The target is a four-helix bundle copper-binding protein from Bacillaceae.

Target sequence: MAIERDKNIIELCISCKDMCADWLEEHNIKSPLQASNDCEKLMLECYDICSYTITALQRETPFAKEICQLCELICESCGNECTSSDSTQTQKCADLCYEVAESCRIRLF

Starting binder: SPRRRRRRRLMRIFRALIRLALRLLPRADAAAQQGEDEEQVQRKPRRIRIVIARARRVYRQIRRLA

Folding the sequences together gives this model.
């Protein structure tokens, strides 16, 4: 029951995690020390929370509400800091981050 | 500029708060229901919610400076 309800969040988080990973690889960012601006730093955080959220929701965590609150906040902020880039790849990442955040907001109602 | 300095400081605080919230979440591979004290299980979600609420308030301040 819980995993069926969260399937959309999990699928979006998988896509977002993979897109963040590709973005980070293209920018040669593997650790927080290598990130120099807020978009880069939040892309790392977004990758991390999406990875955590996938596993936690698949295991039907009793903390799903708190995870969705945190995931929404991180992904929304990542989208905000990375949007309006001249880079098509970066804007695609930002848009997917917004989709994850919206999915999390819907779950919380 | 003072506005840019305040924004940078708030962003550092915001990122520290979201990292703290991540550390307070149980590990995704942990079996939280195995042998844990019922009191400890109830306290973890409350502390996490407090940190998330604070992070959200800080981020609202950041957005006002944008």
């Amino acid at each position: 029951m819980a995993i069926e309800r969260d399937k959309n969040i999990i699928e979006l988080c998988i896509s977002c995690k993979d897109m963040c990973a590709d973005w980070l690889e293209e920018h040669n960012i593997k650790s927080p020390l290598q990130a120099s601006n807020d978009c880069e730093k939040l892309m790392l955080e977004c990758y991390d929370i999406c990875s955590y959220t996938i596993t936690a929701l698949q295991r039907e965590t009793p903390f799903a509400k708190e995870i969705c609150q945190l995931c929404e906040l991180i992904c929304e902020s990542c989208g905000n800091e990375c949007t309006s880039s001249d880079s098509t790849q970066t804007q695609k990442c930002a848009d997917l981050c917004y989709e994850v955040a919206e999915s999390c907001r819907i779950r919380l109602f | 500029s003072p506005r840019r300095r305040r924004r940078r400081r708030l962003m550092r605080i915001f990122r520290a708060l979201i990292r703290l919230a991540l550390r307070l979440l149980p590990r995704a591979d942990a079996a939280a229901q195995q042998g844990e004290d019922e009191e400890q299980v109830q306290r973890k979600p409350r502390r996490i919610r407090i940190v998330i609420a604070r992070a959200r308030r800080v981020y609202r301040q950041i957005r006002r400076l944008a």

All structures and effects on binding described here come from modelling, and none has been tested by experiment.

## Step 1

Q: With the starting binder as the reference, what do R15Y in helix 1 and I52N in helix 2 do?

A: They are predicted to weaken binding greatly. Binder Arg15 lies against target Lys41 and Leu42, and binder Ile52 against target Glu66, Gln69 and Leu70. The variant cannot be placed reliably, so its contacts are unknown. Polar asparagine may suit the Leu70 surface poorly, but the pair leaves the cause open.

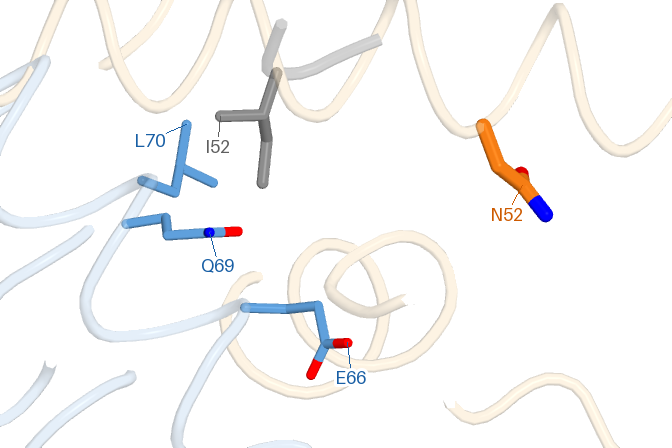
I52N near target Glu66, Gln69 and Leu70, with the variant overlaid on the earlier pose (old side chain gray, new orange, target blue). Throughout, dashed lines are the polar contacts of just the one model drawn; only those that persist from model to model count as bonds in the text.

## Step 2

Q: How does P26I in helix 1 compare?

A: The modelled interaction gets stronger, and this variant becomes the reference. Binder Pro26 touches target Phe63 and makes a backbone hydrogen bond to Tyr52, whereas Ile26 simply rests against Tyr52. Nearby, binder Ala28 moves from target Tyr52 and Thr55 to Phe63, and binder Asp29 gains a hydrogen bond to Tyr52. Removing a helix-distorting proline may let this stretch settle better.

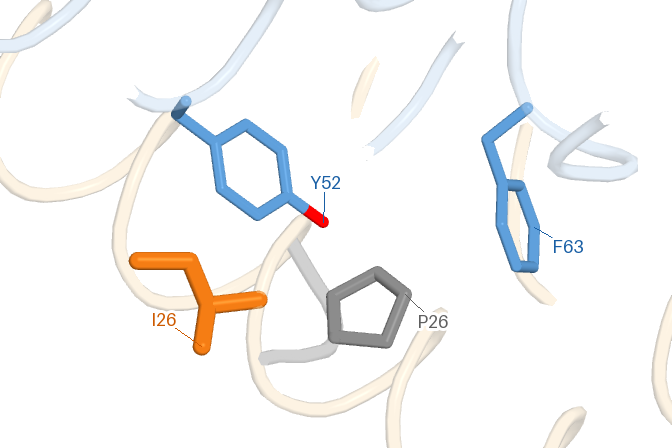
P26I with target Tyr52 and Phe63.

## Step 3

Q: What follows from F14Y and A28G, both in helix 1?

A: Predicted binding is about the same, so neither is kept. Binder Tyr14 retains phenylalanine's contacts with target Leu73 and Ser77, and its hydroxyl adds hydrogen bonds to Ser77 and the Leu73 backbone. Binder Gly28, lacking alanine's methyl, only grazes target Phe63. A gain and a loss may cancel, or both may be negligible.

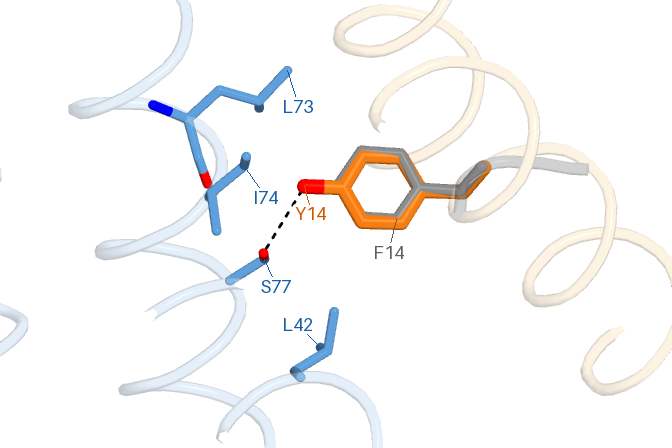
F14Y with target Leu42, Leu73, Ile74 and Ser77.

## Step 4

Q: What if F14Y is paired with P45I in helix 2?

A: This is a better predicted binder, and both changes enter the reference. Binder Tyr14 makes the same added hydrogen bonds. Binder Ile45 touches target Phe63 and Glu66, as proline does, while binder Ile48 gains contact with Phe63 and Ile52 with Glu66. A more regular helix 2 could explain the gain, though neither change is tested alone.

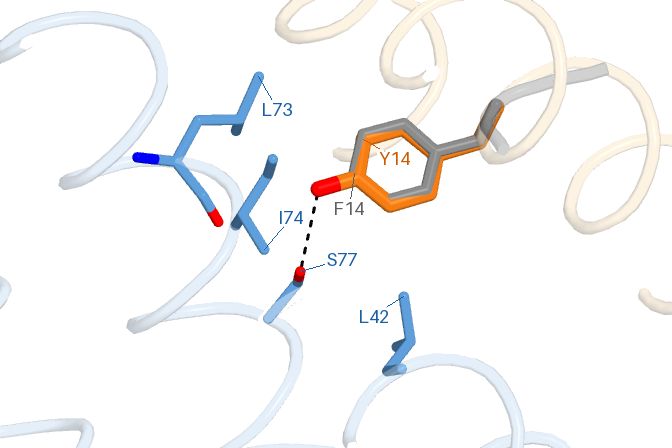
F14Y beside target Leu42, Leu73, Ile74 and Ser77.

## Step 5

Q: How do L22E in helix 1 and R63K in helix 2 fare?

A: The modelled interaction holds steady, and the reference stays. Binder Leu22 lies against target Tyr52 and Leu70. Glutamate gives this up and puts negative charge near target Glu45 and Asp48. Binder residue 63 hardly reaches target Asn80 in either form. The contacts do not explain why the lost packing and likely repulsion are tolerated.

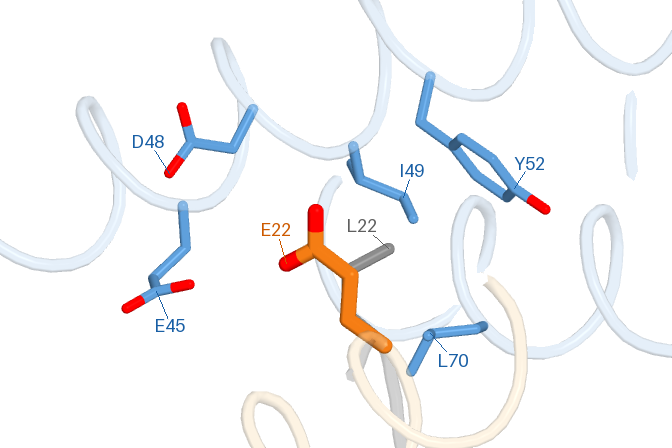
L22E with target Glu45, Asp48, Ile49, Tyr52 and Leu70.

## Step 6

Q: Does I26R in helix 1 make a difference?

A: No clear difference in binding is predicted, so isoleucine stays. Binder Arg26 also rests against target Tyr52, presumably through its hydrocarbon stem. That such unlike residues serve equally suggests that step 2 owes more to removing proline than to adding isoleucine.

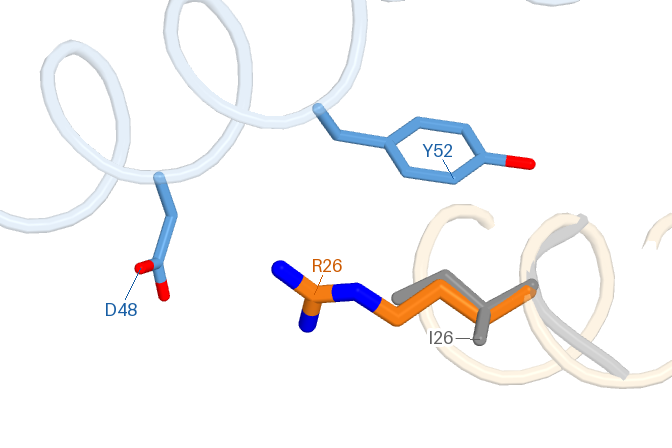
I26R with target Asp48 and Tyr52.

## Step 7

Q: What is the effect of D29G in helix 1?

A: It is computed to be neutral and is not adopted. Binder Asp29 hydrogen-bonds to target Tyr52 and Thr61, forms a salt bridge with Arg59 and touches Phe63. Glycine loses nearly all of this. New contacts may compensate: the backbone of binder Leu25 bonds to target Tyr52, and binder Ala32 and Lys44 reach target Pro62 and Phe63, respectively.

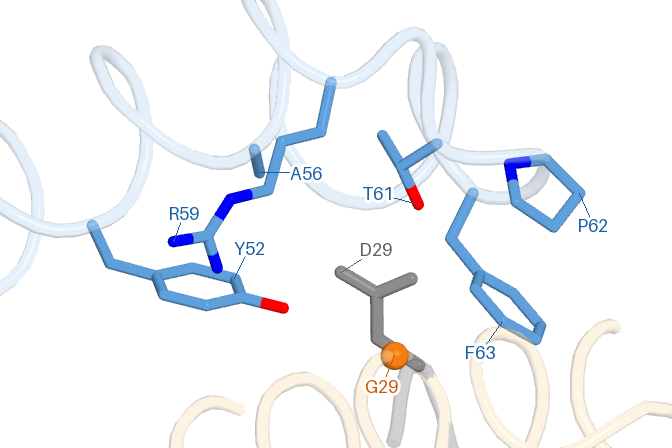
D29G with target Tyr52, Arg59, Thr61 and Phe63.

## Step 8

Q: What happens with A28P in helix 1?

A: The modelled interaction gets weaker, so alanine stays. Binder Ala28 touches target Phe63, but proline holds no stable contact. Binder Leu25 also loses target Glu66, and binder Asp29 loses Phe63 and its hydrogen bond to Tyr52. Since glycine is tolerated here in step 3, backbone distortion is a likelier cause than the missing alanine contact.

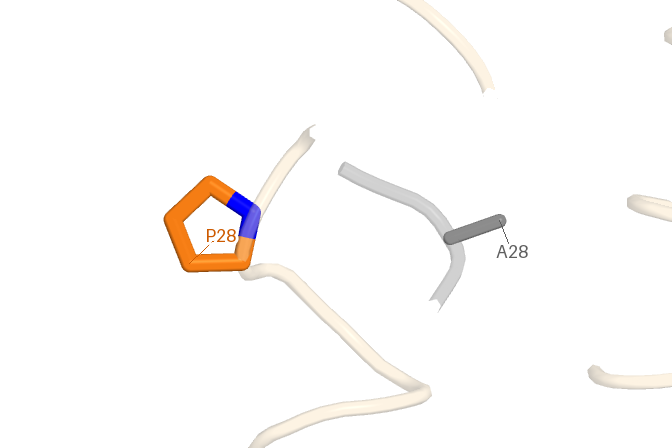
A28P, with the old binder overlaid on the new pose and no target residue near enough to draw.

## Step 9

Q: How do Q33M in helix 1 and I52V in helix 2 compare?

A: Predicted binding barely moves, and neither is kept. Binder Met33 leans on target Arg59 just as glutamine does. Binder Val52, one carbon smaller than isoleucine, loses target Glu66 but retains Gln69 and Leu70. A branched nonpolar side chain against Leu70 may be enough here.

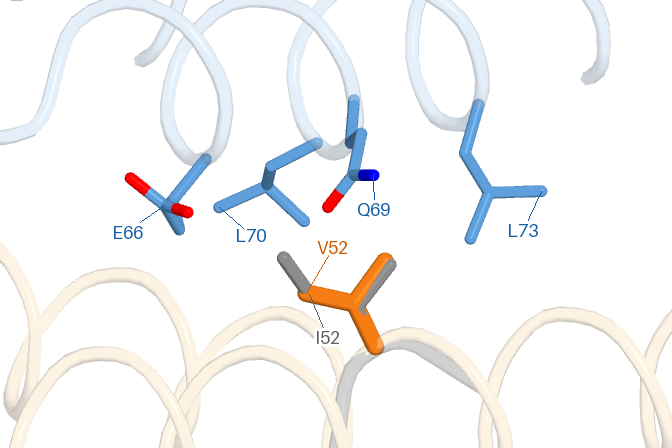
I52V with target Glu66, Gln69, Leu70 and Leu73.

## Step 10

Q: What comes of R7Q in helix 1 with A55K in helix 2?

A: The result is a far poorer predicted binder, and both are discarded. Binder Arg7 forms salt bridges with target Asp38 and Glu81, while neutral glutamine makes no lasting contact. Binder Ala55 scarcely meets target Leu73, but lysine pushes a long, charged side chain against Leu70 and Leu73. Binder Tyr14, Ile18 and Leu22 lose their packing with target Leu73, Leu70 and Tyr52, respectively. Lost charge pairing, crowding of the nonpolar patch, or both could be responsible.

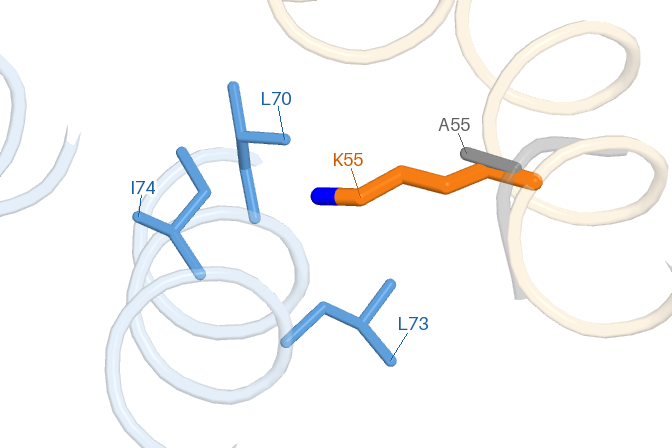
A55K with target Leu70, Leu73 and Ile74.

## Step 11

Q: What does Q33D in helix 1 do?

A: It leaves the modelled interaction much as it is and is not carried forward. Binder Gln33 touches target Arg59. The shorter aspartate forms no persistent contact despite its complementary charge, suggesting that this contact contributes little.

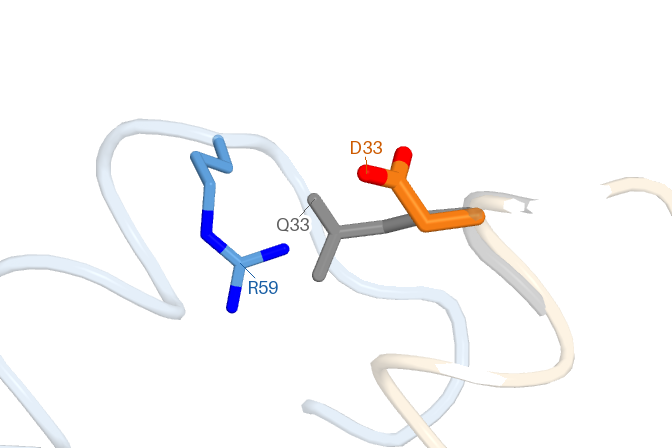
Q33D with target Arg59.

## Step 12

Q: How does the binder respond to D29N in helix 1 and V41I in helix 2?

A: The pair is computed to be neutral, so the reference stands. Binder Asn29 keeps the hydrogen bonds to target Tyr52 and Thr61 but, being uncharged, loses the Arg59 salt bridge. Binder Ile41 touches target Phe63 as valine does. As in step 7, the salt bridge appears dispensable.

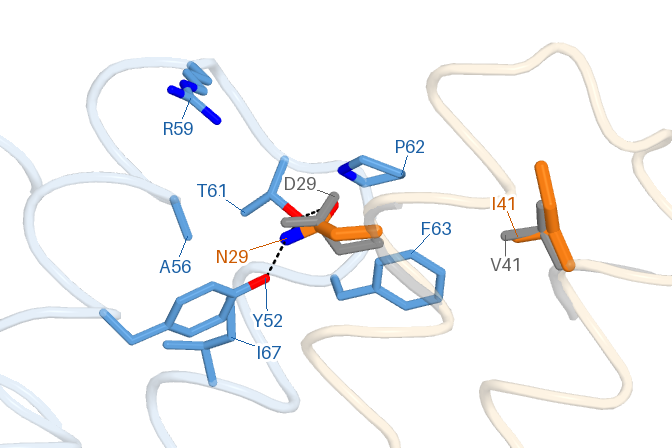
D29N and V41I with target Tyr52, Arg59, Thr61 and Phe63.

## Step 13

Q: What does R15Y in helix 1 do by itself?

A: Binding is predicted to stay level, and arginine is retained. Binder Arg15 pairs with target Asp38 but sits near the like-charged Lys41. Tyrosine removes that repulsion, swaps the salt bridge for a hydrogen bond and lies against Lys41 and Leu42, apparently an even trade. This points to I52N as the problem in step 1, although the reference has changed since then.

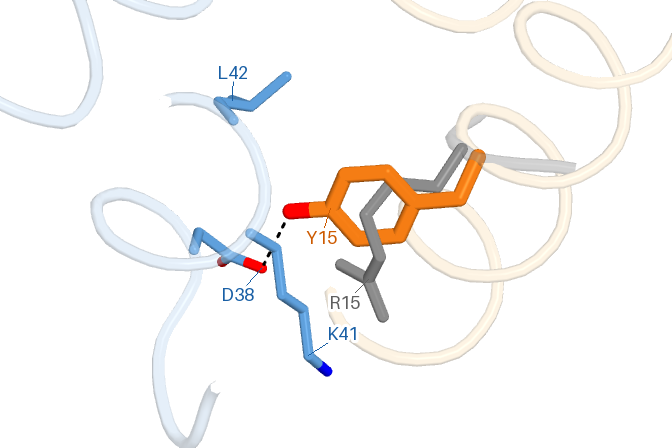
R15Y with target Asp38, Lys41 and Leu42.

## Step 14

Q: How does M11Q in helix 1 fare?

A: It is an equally good predicted binder and does not replace the reference. Binder Met11 lies against target Asp38 and Glu81. Glutamine still touches Asp38 and hydrogen-bonds to Glu81. This acidic spot seems to accept a polar amide as readily as a nonpolar chain.

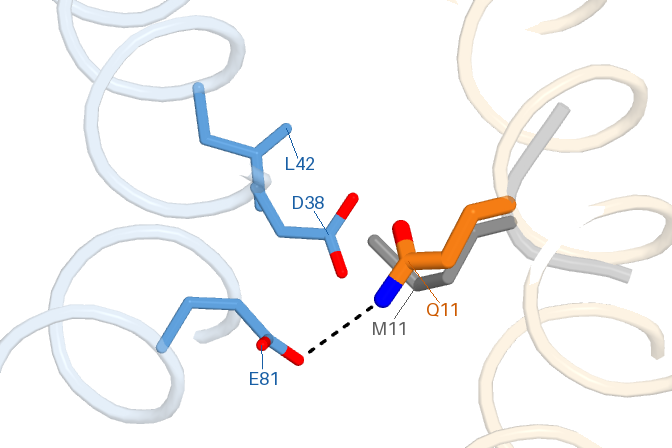
M11Q with target Asp38, Leu42 and Glu81.

## Step 15

Q: What is the result of Q33R in helix 1?

A: The modelled interaction is essentially unchanged, so glutamine stays. Binder Arg33 still touches target Arg59, now bringing two positive charges together. With methionine, aspartate and arginine all tolerated, this is probably a peripheral position where water screens charge.

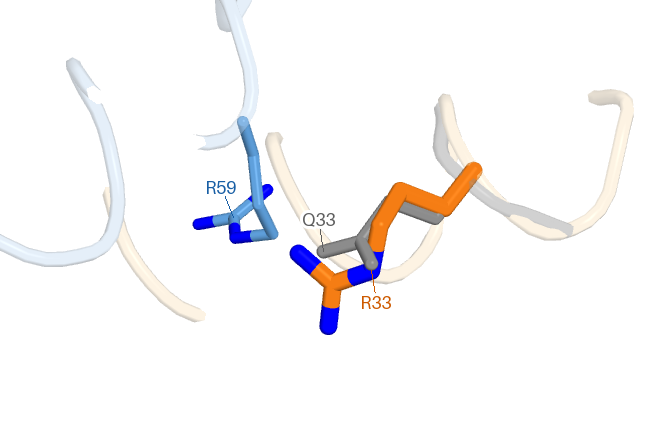
Q33R with target Arg59.

## Step 16

Q: What about D29E in helix 1 with R56K in helix 2?

A: Together they are computed to have little effect, and neither is kept. Binder Glu29 preserves the bonds to target Tyr52, Thr61 and Arg59. Binder Lys56 still touches target Leu73 but loses arginine's salt bridge to Glu72 and hydrogen bond to the Gln69 backbone. Those polar links may matter less than the packing both side chains provide.

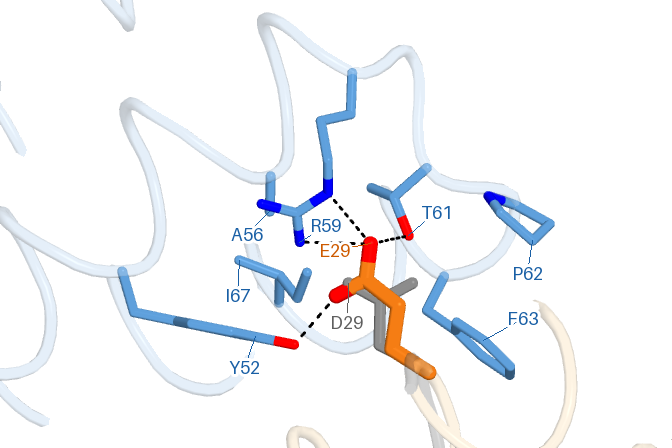
D29E with target Tyr52, Arg59, Thr61 and Phe63.

## Step 17

Q: How does I45V in helix 2 compare?

A: Predicted binding is comparable, and isoleucine remains. Binder Val45 keeps both contacts, with target Phe63 and Glu66, although binder Ile48 loses Phe63. Isoleucine's extra carbon appears unnecessary, which fits the idea that removing proline helps in step 4.

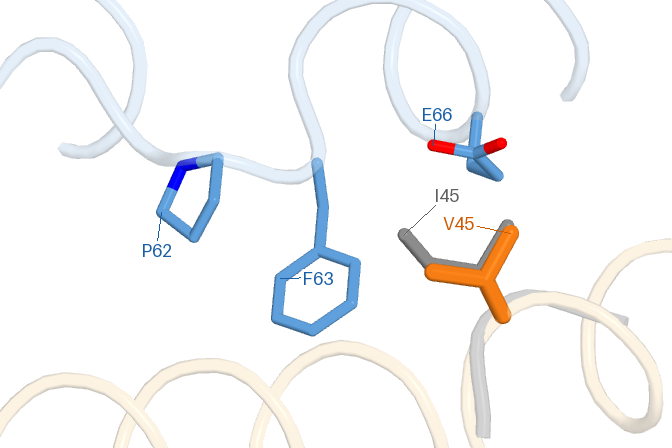
I45V with target Pro62, Phe63 and Glu66.

## Step 18

Q: What do L25V and D29N, both in helix 1, do together?

A: No real shift in binding is predicted, and the reference holds. Binder Leu25 touches target Phe63, Glu66, Ile67 and Leu70. The shorter valine keeps Phe63 and Ile67 and picks up Tyr52, which may offset the losses. Binder Asn29 again keeps its hydrogen bonds without the salt bridge.

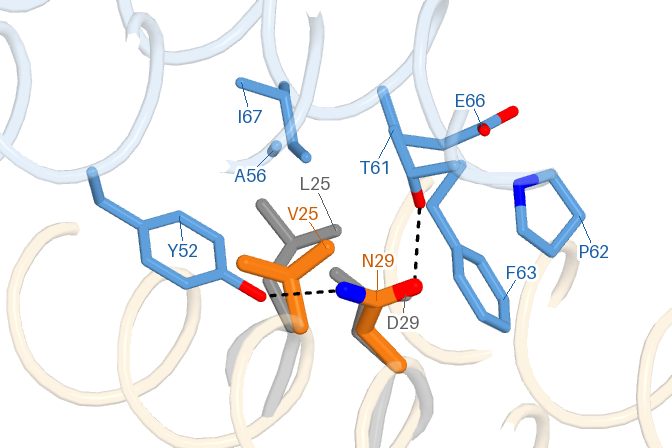
D29N and L25V with target Tyr52, Thr61, Phe63, Glu66 and Ile67.

## The design and its target

The best design comes from step 4. It carries F14Y, P26I and P45I, has a confidently modelled interface, and is a far better predicted binder than the start.

Final binder: SPRRRRRRRLMRIYRALIRLALRLLIRADAAAQQGEDEEQVQRKIRRIRIVIARARRVYRQIRRLA

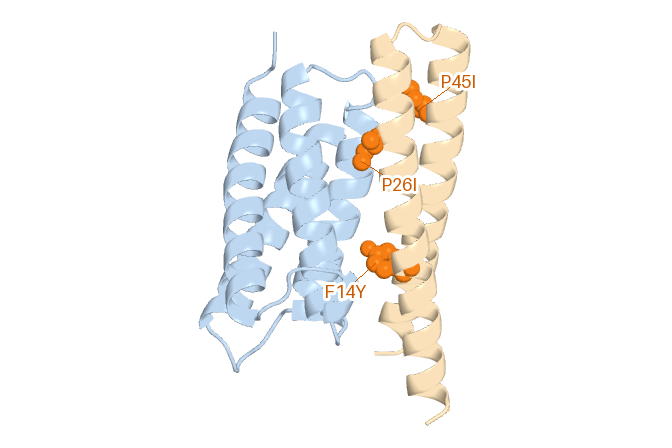
The final complex, with the target pale blue, the binder pale orange and the changed side chains as orange spheres.

The predictions favor two unbroken helices covering the target's nonpolar strip of Tyr52, Phe63, Ile67, Leu70, Leu73 and Ile74. Binder Ile18, Ala21, Leu25 and Ile52 meet around target Leu70, and binder Val41, Ile45 and Ile48 line Phe63. Nonpolar side chains suit these sites, with valine tolerated at 25, 45 and 52, though 18, 21 and 48 are never varied. An aromatic ring at binder position 14 covers target Leu73 and Ser77, with no separate benefit established for tyrosine's hydroxyl.

Around this strip, binder arginines at 7, 15, 19, 49 and 56 pair with the target's acidic residues. Those at 15 and 56 appear replaceable, and binder positions 11, 22, 29 and 33 also tolerate changes in chemistry.

The models argue most clearly against proline at binder positions 26 and 28, and probably 45. With less certainty, because each comes from a paired change, they favor keeping Arg7, keeping position 55 small and avoiding a polar residue at 52.